# Side-chain swaps in a nanobody designed against BolA

The target is the BolA protein from Saprolegniaceae.

Target sequence: MMMRALQRVLRPASVRGLSTTAEEKMATSLRQALSATHVKVDDISGGCGSMYKIEVASPTFEGKNRVAQHRLVNEVLKEEIGGMHGLTLKTYTPAQFEQLPK

Starting nanobody, numbered sequentially along the chain: ELQLVESGGGLVQAGGSLTVSCAASGFTFSSYGMGWSRQAPGKERELVAGINKGGSAGYADTVKGRFTISRDNAKNTLYLQMNSLKPEDTAMYYCARDLEPGGGGVIFDYWGQGTQVTVSG

Backbone model:
């Protein structure tokens, strides 16, 4: 019995639809707390959970500058961000997000 | 006033090494997480490495094992040691400071002017 084949069967490409990843949990928190219209959470550290890129579009960002928008995200994900070593945030109003190049 | 000044960039052959550094001023350096981002021509700026105020470090998968972030709080200086450089590491490298002091994470909202690293071959 060797672990080599078992680990390869669980390839990342087949992970779509799983509901318990840290990425999915953070996305759910952002959608609920900020009424977000678009959320994307990517672990960029190869699955280590230490470095993330997060994109959020939310009406709660309207009228706020970038720093204020980022503070809203930080409050929602305070526990999770405390465990990270780095995070790139991209925040948009819904109108700004709809105007992005595809 | 907050200032982040990167230096040490240059031209280096593939497989080579280079250290870039960042002199920080205008804030209590030891209270903030710090990091490095990079931007290649035509690409979005991407996070490379982060280090919290306690010295614990994390890396993007694309540089893990090759790059080392470190800080010297006595000199208010952040470092990035880059080994086994590849042409795809070519970018403007930016020193970045965290949004909030004392936090665990590093949200990079403040950047310097950058230092160019070019990897040939």
């Amino acid at each position: 019995m060797m672990m080599r084949a078992l680990q390869r069967v669980l390839r990342p490409a087949s992970v779509r639809g799983l509901s318990t990843t840290a990425e999915e949990k953070m996305a759910t928190s952002l959608r609920q707390a900020l009424s977000a219209t678009h959320v994307k959470v990517d672990d960029i550290s190869g699955g280590c959970g230490s470095m993330y890129k997060i994109e959020v579009a939310s009406p709660t960002f309207e009228g706020k500058n970038r720093v204020a928008q980022h503070r809203l995200v930080n409050e929602v994900l305070k526990e999770e961000i405390g465990g990270m070593h780095g995070l790139t945030l991209k925040t948009y109003t819904p109108a700004q997000f709809e105007q992005l190049p595809k | 006033e907050l200032q982040l000044v990167e230096s040490g960039g240059g031209l280096v052959q593939a497989g080579g090494s280079l250290t870039v550094s960042c002199a920080a001023s205008g804030f209590t350096f030891s209270s903030y997480g710090m990091g490095w981002s990079r931007q290649a021509p035509g690409k979005e700026r991407e996070l490379v490495a982060g280090i919290n105020k306690g010295g614990s470090a994390g890396y993007a998968d694309t540089v893990k094992g090759r790059f080392t972030i470190s800080r010297d709080n006595a000199k208010n200086t952040l470092y990035l040691q880059m080994n086994s450089l590849k042409p795809e590491d070519t970018a403007m490298y930016y020193c970045a400071r965290d949004l909030e002091p004392g936090g665990g994470g590093v949200i990079f909202d403040y950047w310097g002017q950058g230092t160019q690293v070019t990897v040939s071959g």

All structures here are computed rather than measured, so every effect on binding is a prediction.

## Gly58Thr/Tyr59Phe/Gly104Ile

Problem: How does Gly58Thr/Tyr59Phe/Gly104Ile compare with the starting nanobody, the initial reference?

Solution: It ranks far worse and is set aside. In the reference, CDR2 residues Gly58 and Tyr59 brush target Ser50 and Met51, while CDR3 Gly104 lies beside target Ile81, Gly82 and Met84. Branched side chains may crowd these spots or restrict the loops, but the design cannot be placed reliably enough to tell.

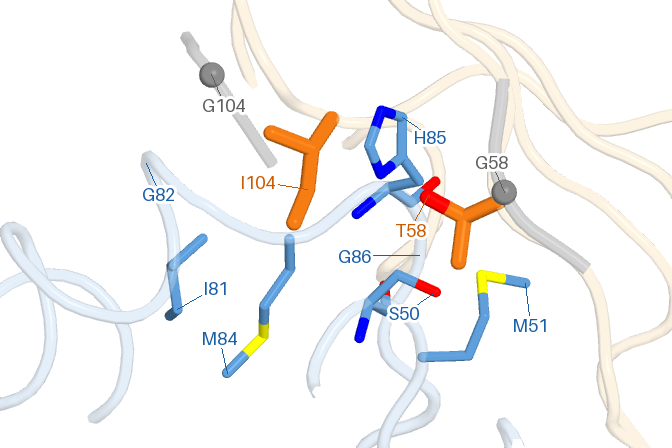
Gly104Ile and Gly58Thr overlaid on the reference pose near target Met51, Ile81 and His85, with old side chains gray, new ones orange and target residues blue. Here and below, any dashes link polar atoms that lie close in one sampled model; a bond that most other predictions lack is treated as absent in the text.

## Gly50Ser/Val106Thr/Phe108His

Problem: What follows from the polar swaps Gly50Ser/Val106Thr/Phe108His?

Solution: The design comes out behind in the prediction. Binder Val106 rests against target His85 and shares a backbone hydrogen bond with target Leu87; Thr106 meets target Leu89 instead. Binder His108 finds no lasting partner, and binder Asp109 loses its salt bridge to target Arg66. These losses apparently outweigh binder Ser50's new packing against target Met51 and hydrogen bond to the target's His85 backbone.

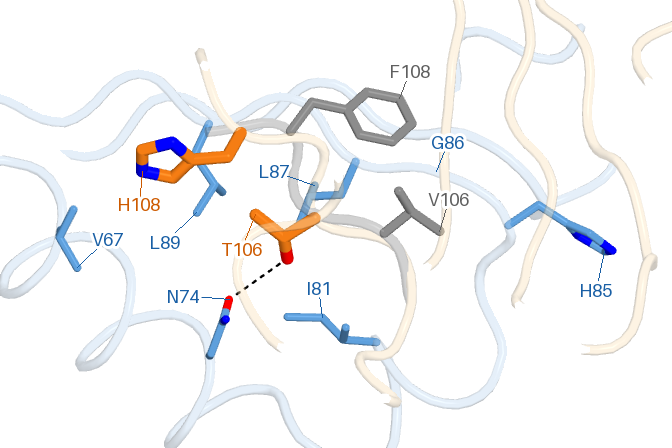
Val106Thr and Phe108His with target His85, Leu87 and Leu89.

## Leu99Glu/Gly104Glu/Ile107Val

Problem: Where does the CDR3 combination Leu99Glu/Gly104Glu/Ile107Val rank?

Solution: It ranks far worse, with no dependable binding geometry. Binder Leu99 normally covers the target helix at Val67, His70 and Arg71, and binder Ile107 nestles among target Asn74, Ile81, Leu87 and Leu89. Charging one and shortening the other could erode hydrophobic packing, though Gly104Glu may also contribute.

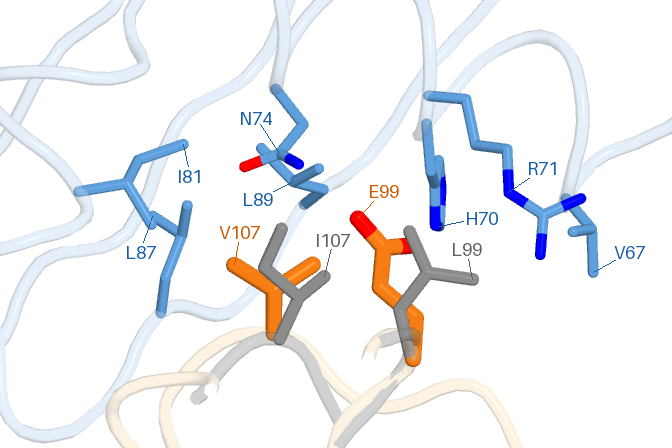
Ile107Val and Leu99Glu overlaid on the reference pose near target Val67, His70, Ile81 and Leu87.

## Gly58Ala/Glu100Asp/Ile107Leu

Problem: How does Gly58Ala/Glu100Asp/Ile107Leu fare?

Solution: The design ranks worse. In the reference, Glu100 forms a salt bridge with target Arg71, and Ile107 occupies a largely hydrophobic patch. Leucine branches differently and may fit that patch less well, while alanine removes glycine's flexibility from CDR2. The new placement is too uncertain to test either idea.

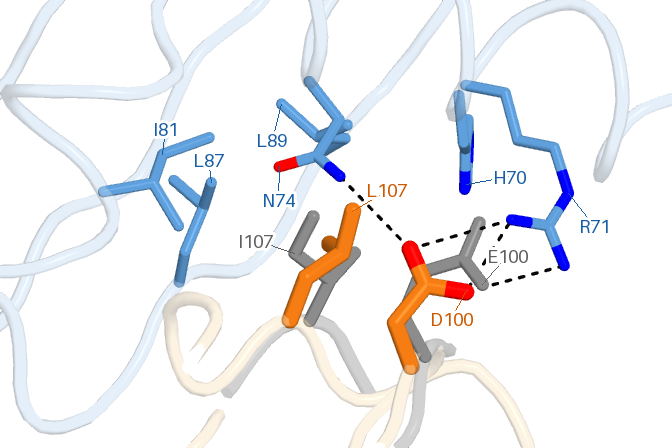
Ile107Leu and Glu100Asp with target Arg71, Ile81 and Leu87.

## Ala57Arg/Gly104Ser/Asp109Glu

Problem: What is the effect of Ala57Arg/Gly104Ser/Asp109Glu?

Solution: It ranks about level, so the reference stays. Binder Glu109 keeps a hydrogen bond to target His70 but gives up packing there, along with both links to target Arg66. Binder Leu99 also leaves target Val67. Binder Ser104 now sits against target Gly82, perhaps compensating, while Arg57, like the alanine it replaces, only grazes target His85.

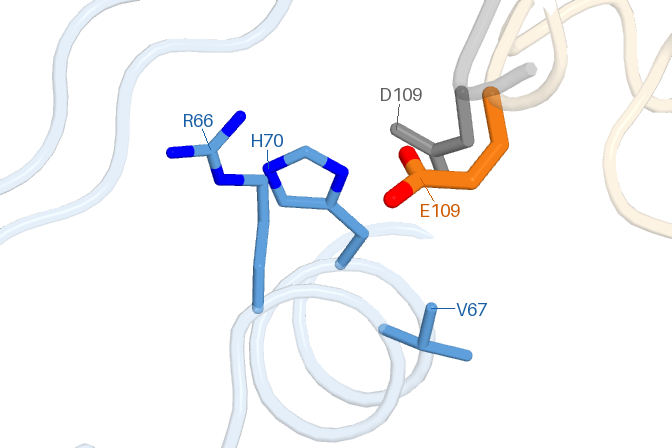
Asp109Glu with target Arg66, Val67 and His70.

## Ala57Ser/Glu100Asp/Gly103Glu

Problem: How does Ala57Ser/Glu100Asp/Gly103Glu compare with the reference?

Solution: It comes out ahead in the prediction, and all three swaps enter the reference. Binder Asp100 keeps the salt bridge to target Arg71 with a shorter, less flexible side chain. Binder Ser57 only skims target His85, and binder Glu103 has no stable target contact. Framework Leu47 gains packing against target Thr88, which may help, but the contacts single out no one swap.

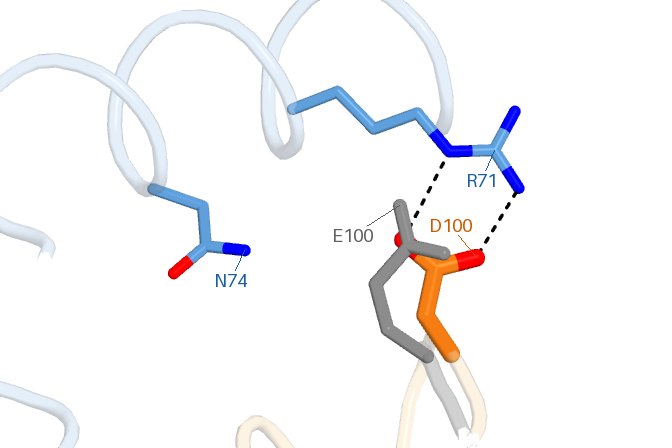
Glu100Asp with target Arg71 and Asn74.

## Gly50Thr/Asp100Glu/Ile107Ser

Problem: What happens with Gly50Thr/Asp100Glu/Ile107Ser?

Solution: The design falls far behind in the prediction and finds no convincing position on BolA. Glutamate at binder position 100 pairs with target Arg71 in the starting nanobody, so the other swaps are likelier causes. Small, polar serine is a poor substitute for Ile107 against target Ile81, Leu87 and Leu89, and threonine adds bulk where CDR2 Gly50 approaches target Met51.

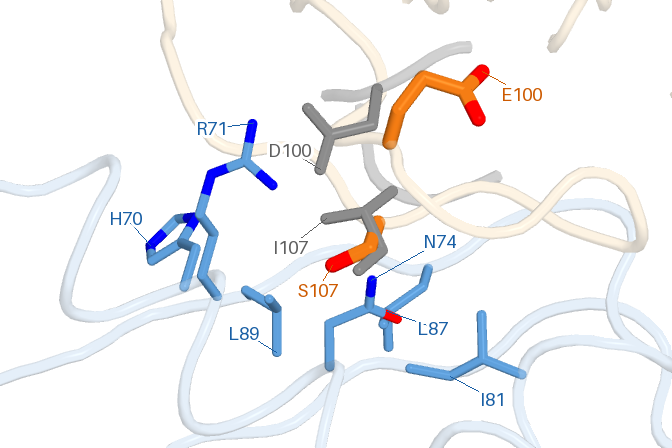
Ile107Ser and Asp100Glu with target Arg71, Ile81 and Leu89.

## Ser56Tyr/Gly58Asn/Val106Asn

Problem: Where does Ser56Tyr/Gly58Asn/Val106Asn leave the design?

Solution: It ranks far worse. In the reference, Ser56 hydrogen-bonds to target His85, Val106 leans on that same residue, and Gly58 brushes it. A bulky ring and two polar amides could disturb this cluster, although the model offers no trustworthy new arrangement.

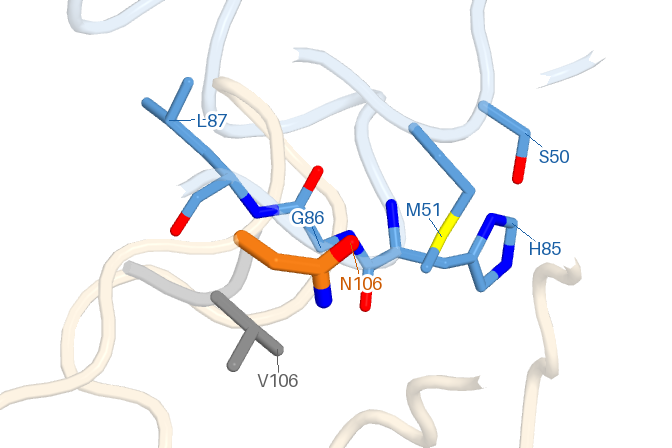
Val106Asn overlaid on the reference pose near target His85, Gly86 and Leu87.

## Asn52His/Ser56Tyr/Asp100Leu

Problem: How does the prediction respond to Asn52His/Ser56Tyr/Asp100Leu?

Solution: This design comes out far behind. Leucine lacks the charge that pairs binder Asp100 with target Arg71. In CDR2, two rings replace Asn52 and Ser56 beside target His85 and may crowd it. Both explanations are inferences, since the new complex is poorly defined.

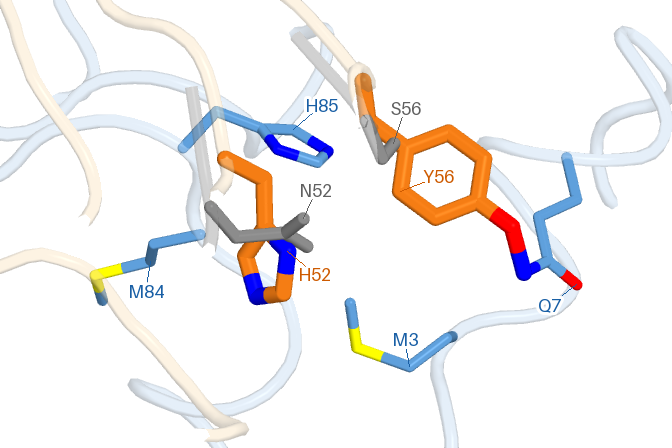
Asn52His and Ser56Tyr with target Met3, Gln7, Met84 and His85.

## Asn52Ser/Asp100Trp/Ile107Leu

Problem: What does Asn52Ser/Asp100Trp/Ile107Leu do to the ranking?

Solution: The design ranks far worse, and its position on the target is unresolved. Binder Asn52 has only a glancing contact with target His85 to lose. The CDR3 swaps probably matter more: tryptophan cannot form a salt bridge with target Arg71, and leucine reshapes the side chain facing target Ile81 and Leu89.

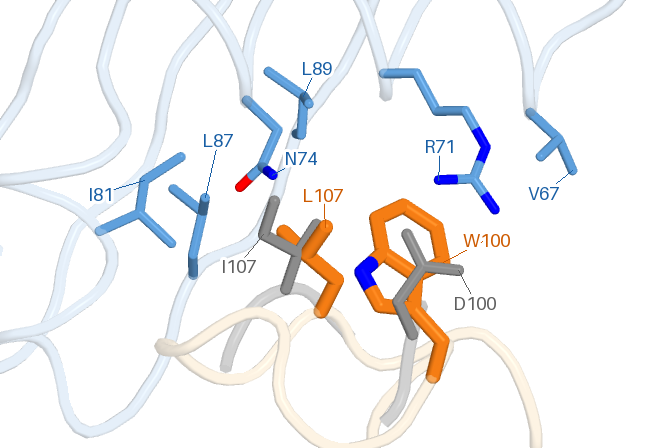
Ile107Leu and Asp100Trp with target Arg71, Ile81 and Leu89.

## Ser57Thr/Asp98Gly/Asp109Asn

Problem: What comes of Ser57Thr/Asp98Gly/Asp109Asn, which removes two negative charges?

Solution: It ranks better and becomes the reference. Binder Asn109 keeps a backbone hydrogen bond with target Arg66 and a hydrogen bond to target His70, while losing the salt bridge and packing. A charge at this position thus seems dispensable. Binder Thr57 still only grazes target His85, and binder position 98 has no persistent target contact before or after. Binder Val106 gains packing against target Met84, possibly because CDR3 settles differently, but the swaps' contributions cannot be separated.

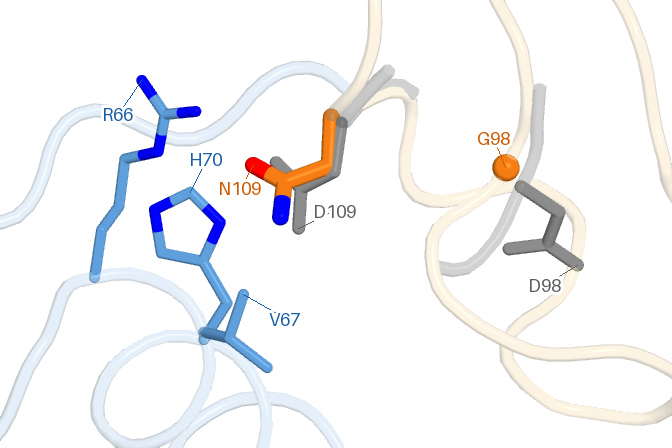
Asp109Asn and Asp98Gly with target Arg66, Val67 and His70.

## Gly50Gln/Leu99Ile/Phe108Leu

Problem: How does Gly50Gln/Leu99Ile/Phe108Leu measure up?

Solution: It lands far behind in the prediction, without a reliable placement. In the current reference, Leu99 covers target Val67 and His70, while Phe108 lies on target Gly86 and pairs its backbone with target Leu87. Both swaps keep hydrophobicity but change shape, which may spoil the fit. Glutamine may also be too large where binder Gly50 faces target Met51 and His85.

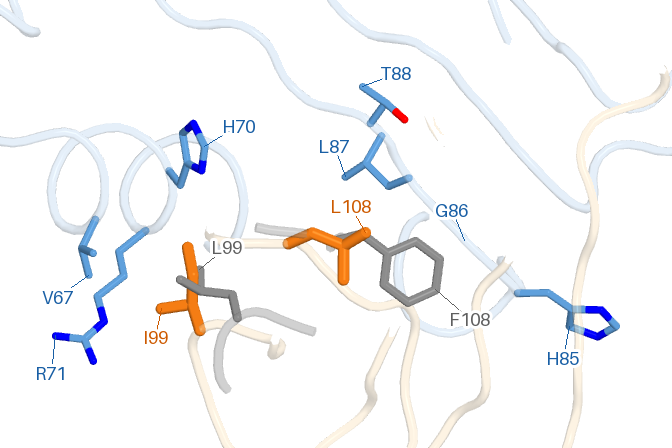
Leu99Ile and Phe108Leu with target Val67, His70, Gly86 and Leu87.

## Gly104Gln/Val106Tyr/Ile107Ala

Problem: Where does Gly104Gln/Val106Tyr/Ile107Ala rank?

Solution: It ranks far worse. Binder Val106 lies along target Met84, His85 and Gly86 and bonds to the target's Leu87 backbone, whereas Tyr106 makes only faint contacts. Binder Ala107 keeps just target Leu89 from isoleucine's patch, and framework Leu47 and Trp111 both leave target Thr88. Binder Gln104 gains packing on target Gly82, apparently too little to offset the loosened center.

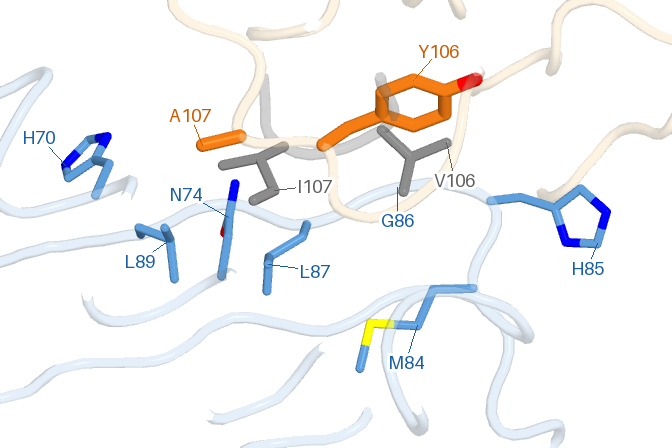
Ile107Ala and Val106Tyr with target Met84, His85, Leu87 and Leu89.

## Gly104His/Val106Phe/Asn109Trp

Problem: What do the aromatic swaps Gly104His/Val106Phe/Asn109Trp bring?

Solution: They put the design far behind in the prediction. Binder Phe106 retains the backbone bond to target Leu87 but loses valine's packing, and binder His104 merely brushes target Ile81. Binder Trp109 trades hydrogen bonds for packing against target Arg66, Val67 and His70. Binder Leu99 loses target Val67 and framework Trp111 loses target Thr88, suggesting that the large rings displace their neighbors.

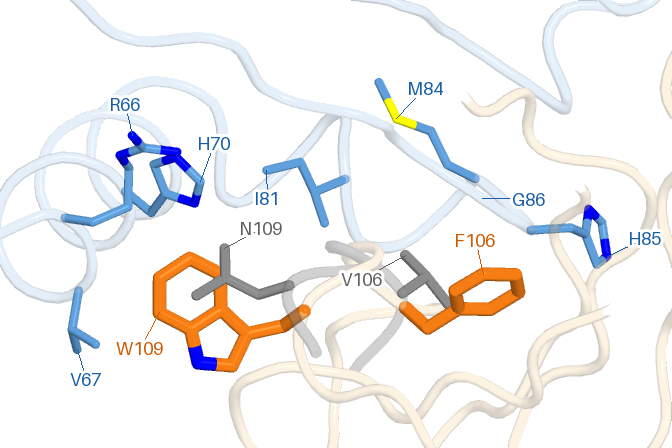
Val106Phe and Asn109Trp with target Arg66, His70 and His85.

## Gly50Ser/Ile107Phe/Asn109Leu

Problem: How does Gly50Ser/Ile107Phe/Asn109Leu fare?

Solution: It ranks far worse, which the contacts only partly explain. Binder Phe107 keeps isoleucine's partners and adds target Val73, binder Gly105 gains a backbone bond with target Ile81, and binder Leu99 shifts from target Val67 to Arg71. Binder Ser50 touches the target only lightly. The cost may lie in binder Leu109 replacing hydrogen bonds to target Arg66 and His70 with packing, or in binder Val106 and Trp111 losing target Met84 and Thr88, respectively.

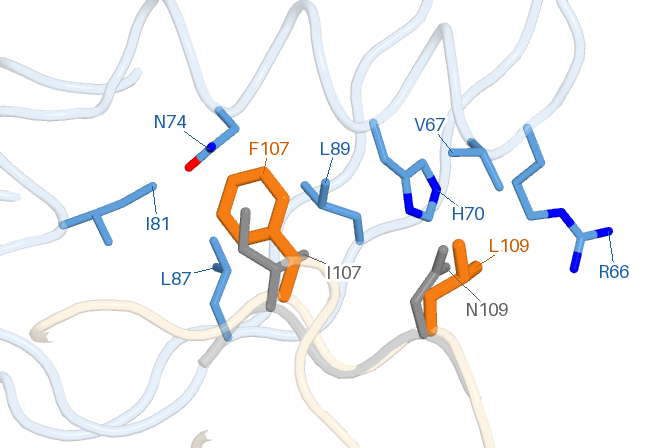
Ile107Phe and Asn109Leu with target Arg66, His70, Ile81 and Leu87.

## Val106Leu/Ile107Trp/Tyr110Phe

Problem: What results from Val106Leu/Ile107Trp/Tyr110Phe?

Solution: The design comes out far behind in the prediction. Two CDR3 residues roughly exchange places: Leu106 moves onto target Asn74, Leu87 and Leu89, and Trp107 onto target His85 and Gly86. Binder Phe108 loses both its packing on target Gly86 and its backbone bond with target Leu87, and binder Leu99 and Phe110 no longer reach target Val67. The larger side chains seem to push the loop out of register with the target strand.

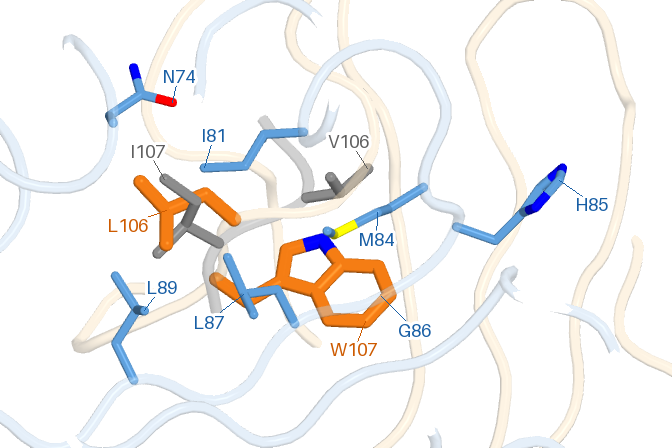
Val106Leu and Ile107Trp with target Asn74, His85, Gly86 and Leu87.

## Ala57Thr/Asp98Gly/Glu100Asp/Gly103Glu/Asp109Asn

The best design carries these five changes and ranks far better than the starting nanobody. Its interface is predicted with moderate confidence.

Final sequence: ELQLVESGGGLVQAGGSLTVSCAASGFTFSSYGMGWSRQAPGKERELVAGINKGGSTGYADTVKGRFTISRDNAKNTLYLQMNSLKPEDTAMYYCARGLDPGEGGVIFNYWGQGTQVTVSG

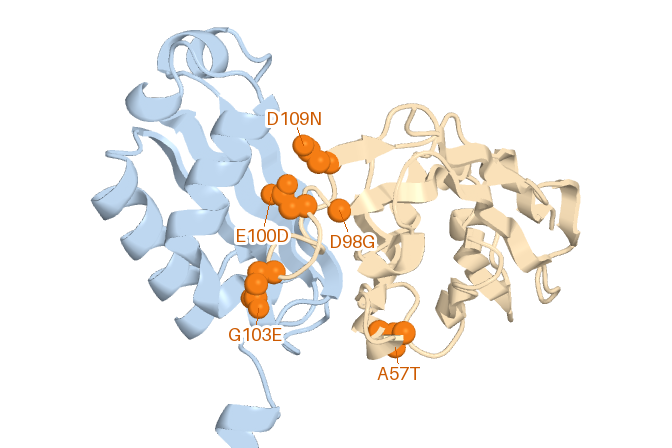
The whole final complex, with the target pale blue, the binder pale orange and side chains that differ from the start as orange spheres.

## What BolA wants from a binder

The predictions favor a CDR3 lying along the target strand, with binder Val106 and Phe108 pairing their backbones with target Leu87. Between them, binder Ile107 supplies a medium-sized, branched hydrophobic side chain for target Asn74, Ile81, Leu87 and Leu89.

Along the target helix, they favor hydrophobic binder Leu99 against target Val67 and His70, and an acid at binder position 100 facing target Arg71. Position 109 of the binder suits a compact hydrogen-bonding residue such as asparagine, next to target Arg66 and His70.

CDR2 Ser56 adds a hydrogen bond to target His85. The unaltered framework contributes too: Glu44 pairs with target Lys53 and Lys90, Leu47 and Trp111 rest on the target's sheet, and Asp61 and Lys64 bond to the target backbone at Ile44 and Ser45.

Because the swaps come in groups, lessons about single positions remain tentative. Even so, the predictions disfavor every design that replaces binder Leu99, Val106, Ile107 or Phe108, enlarges binder Gly50, Ser56 or Gly58, removes the acid at binder position 100, or makes binder position 109 hydrophobic.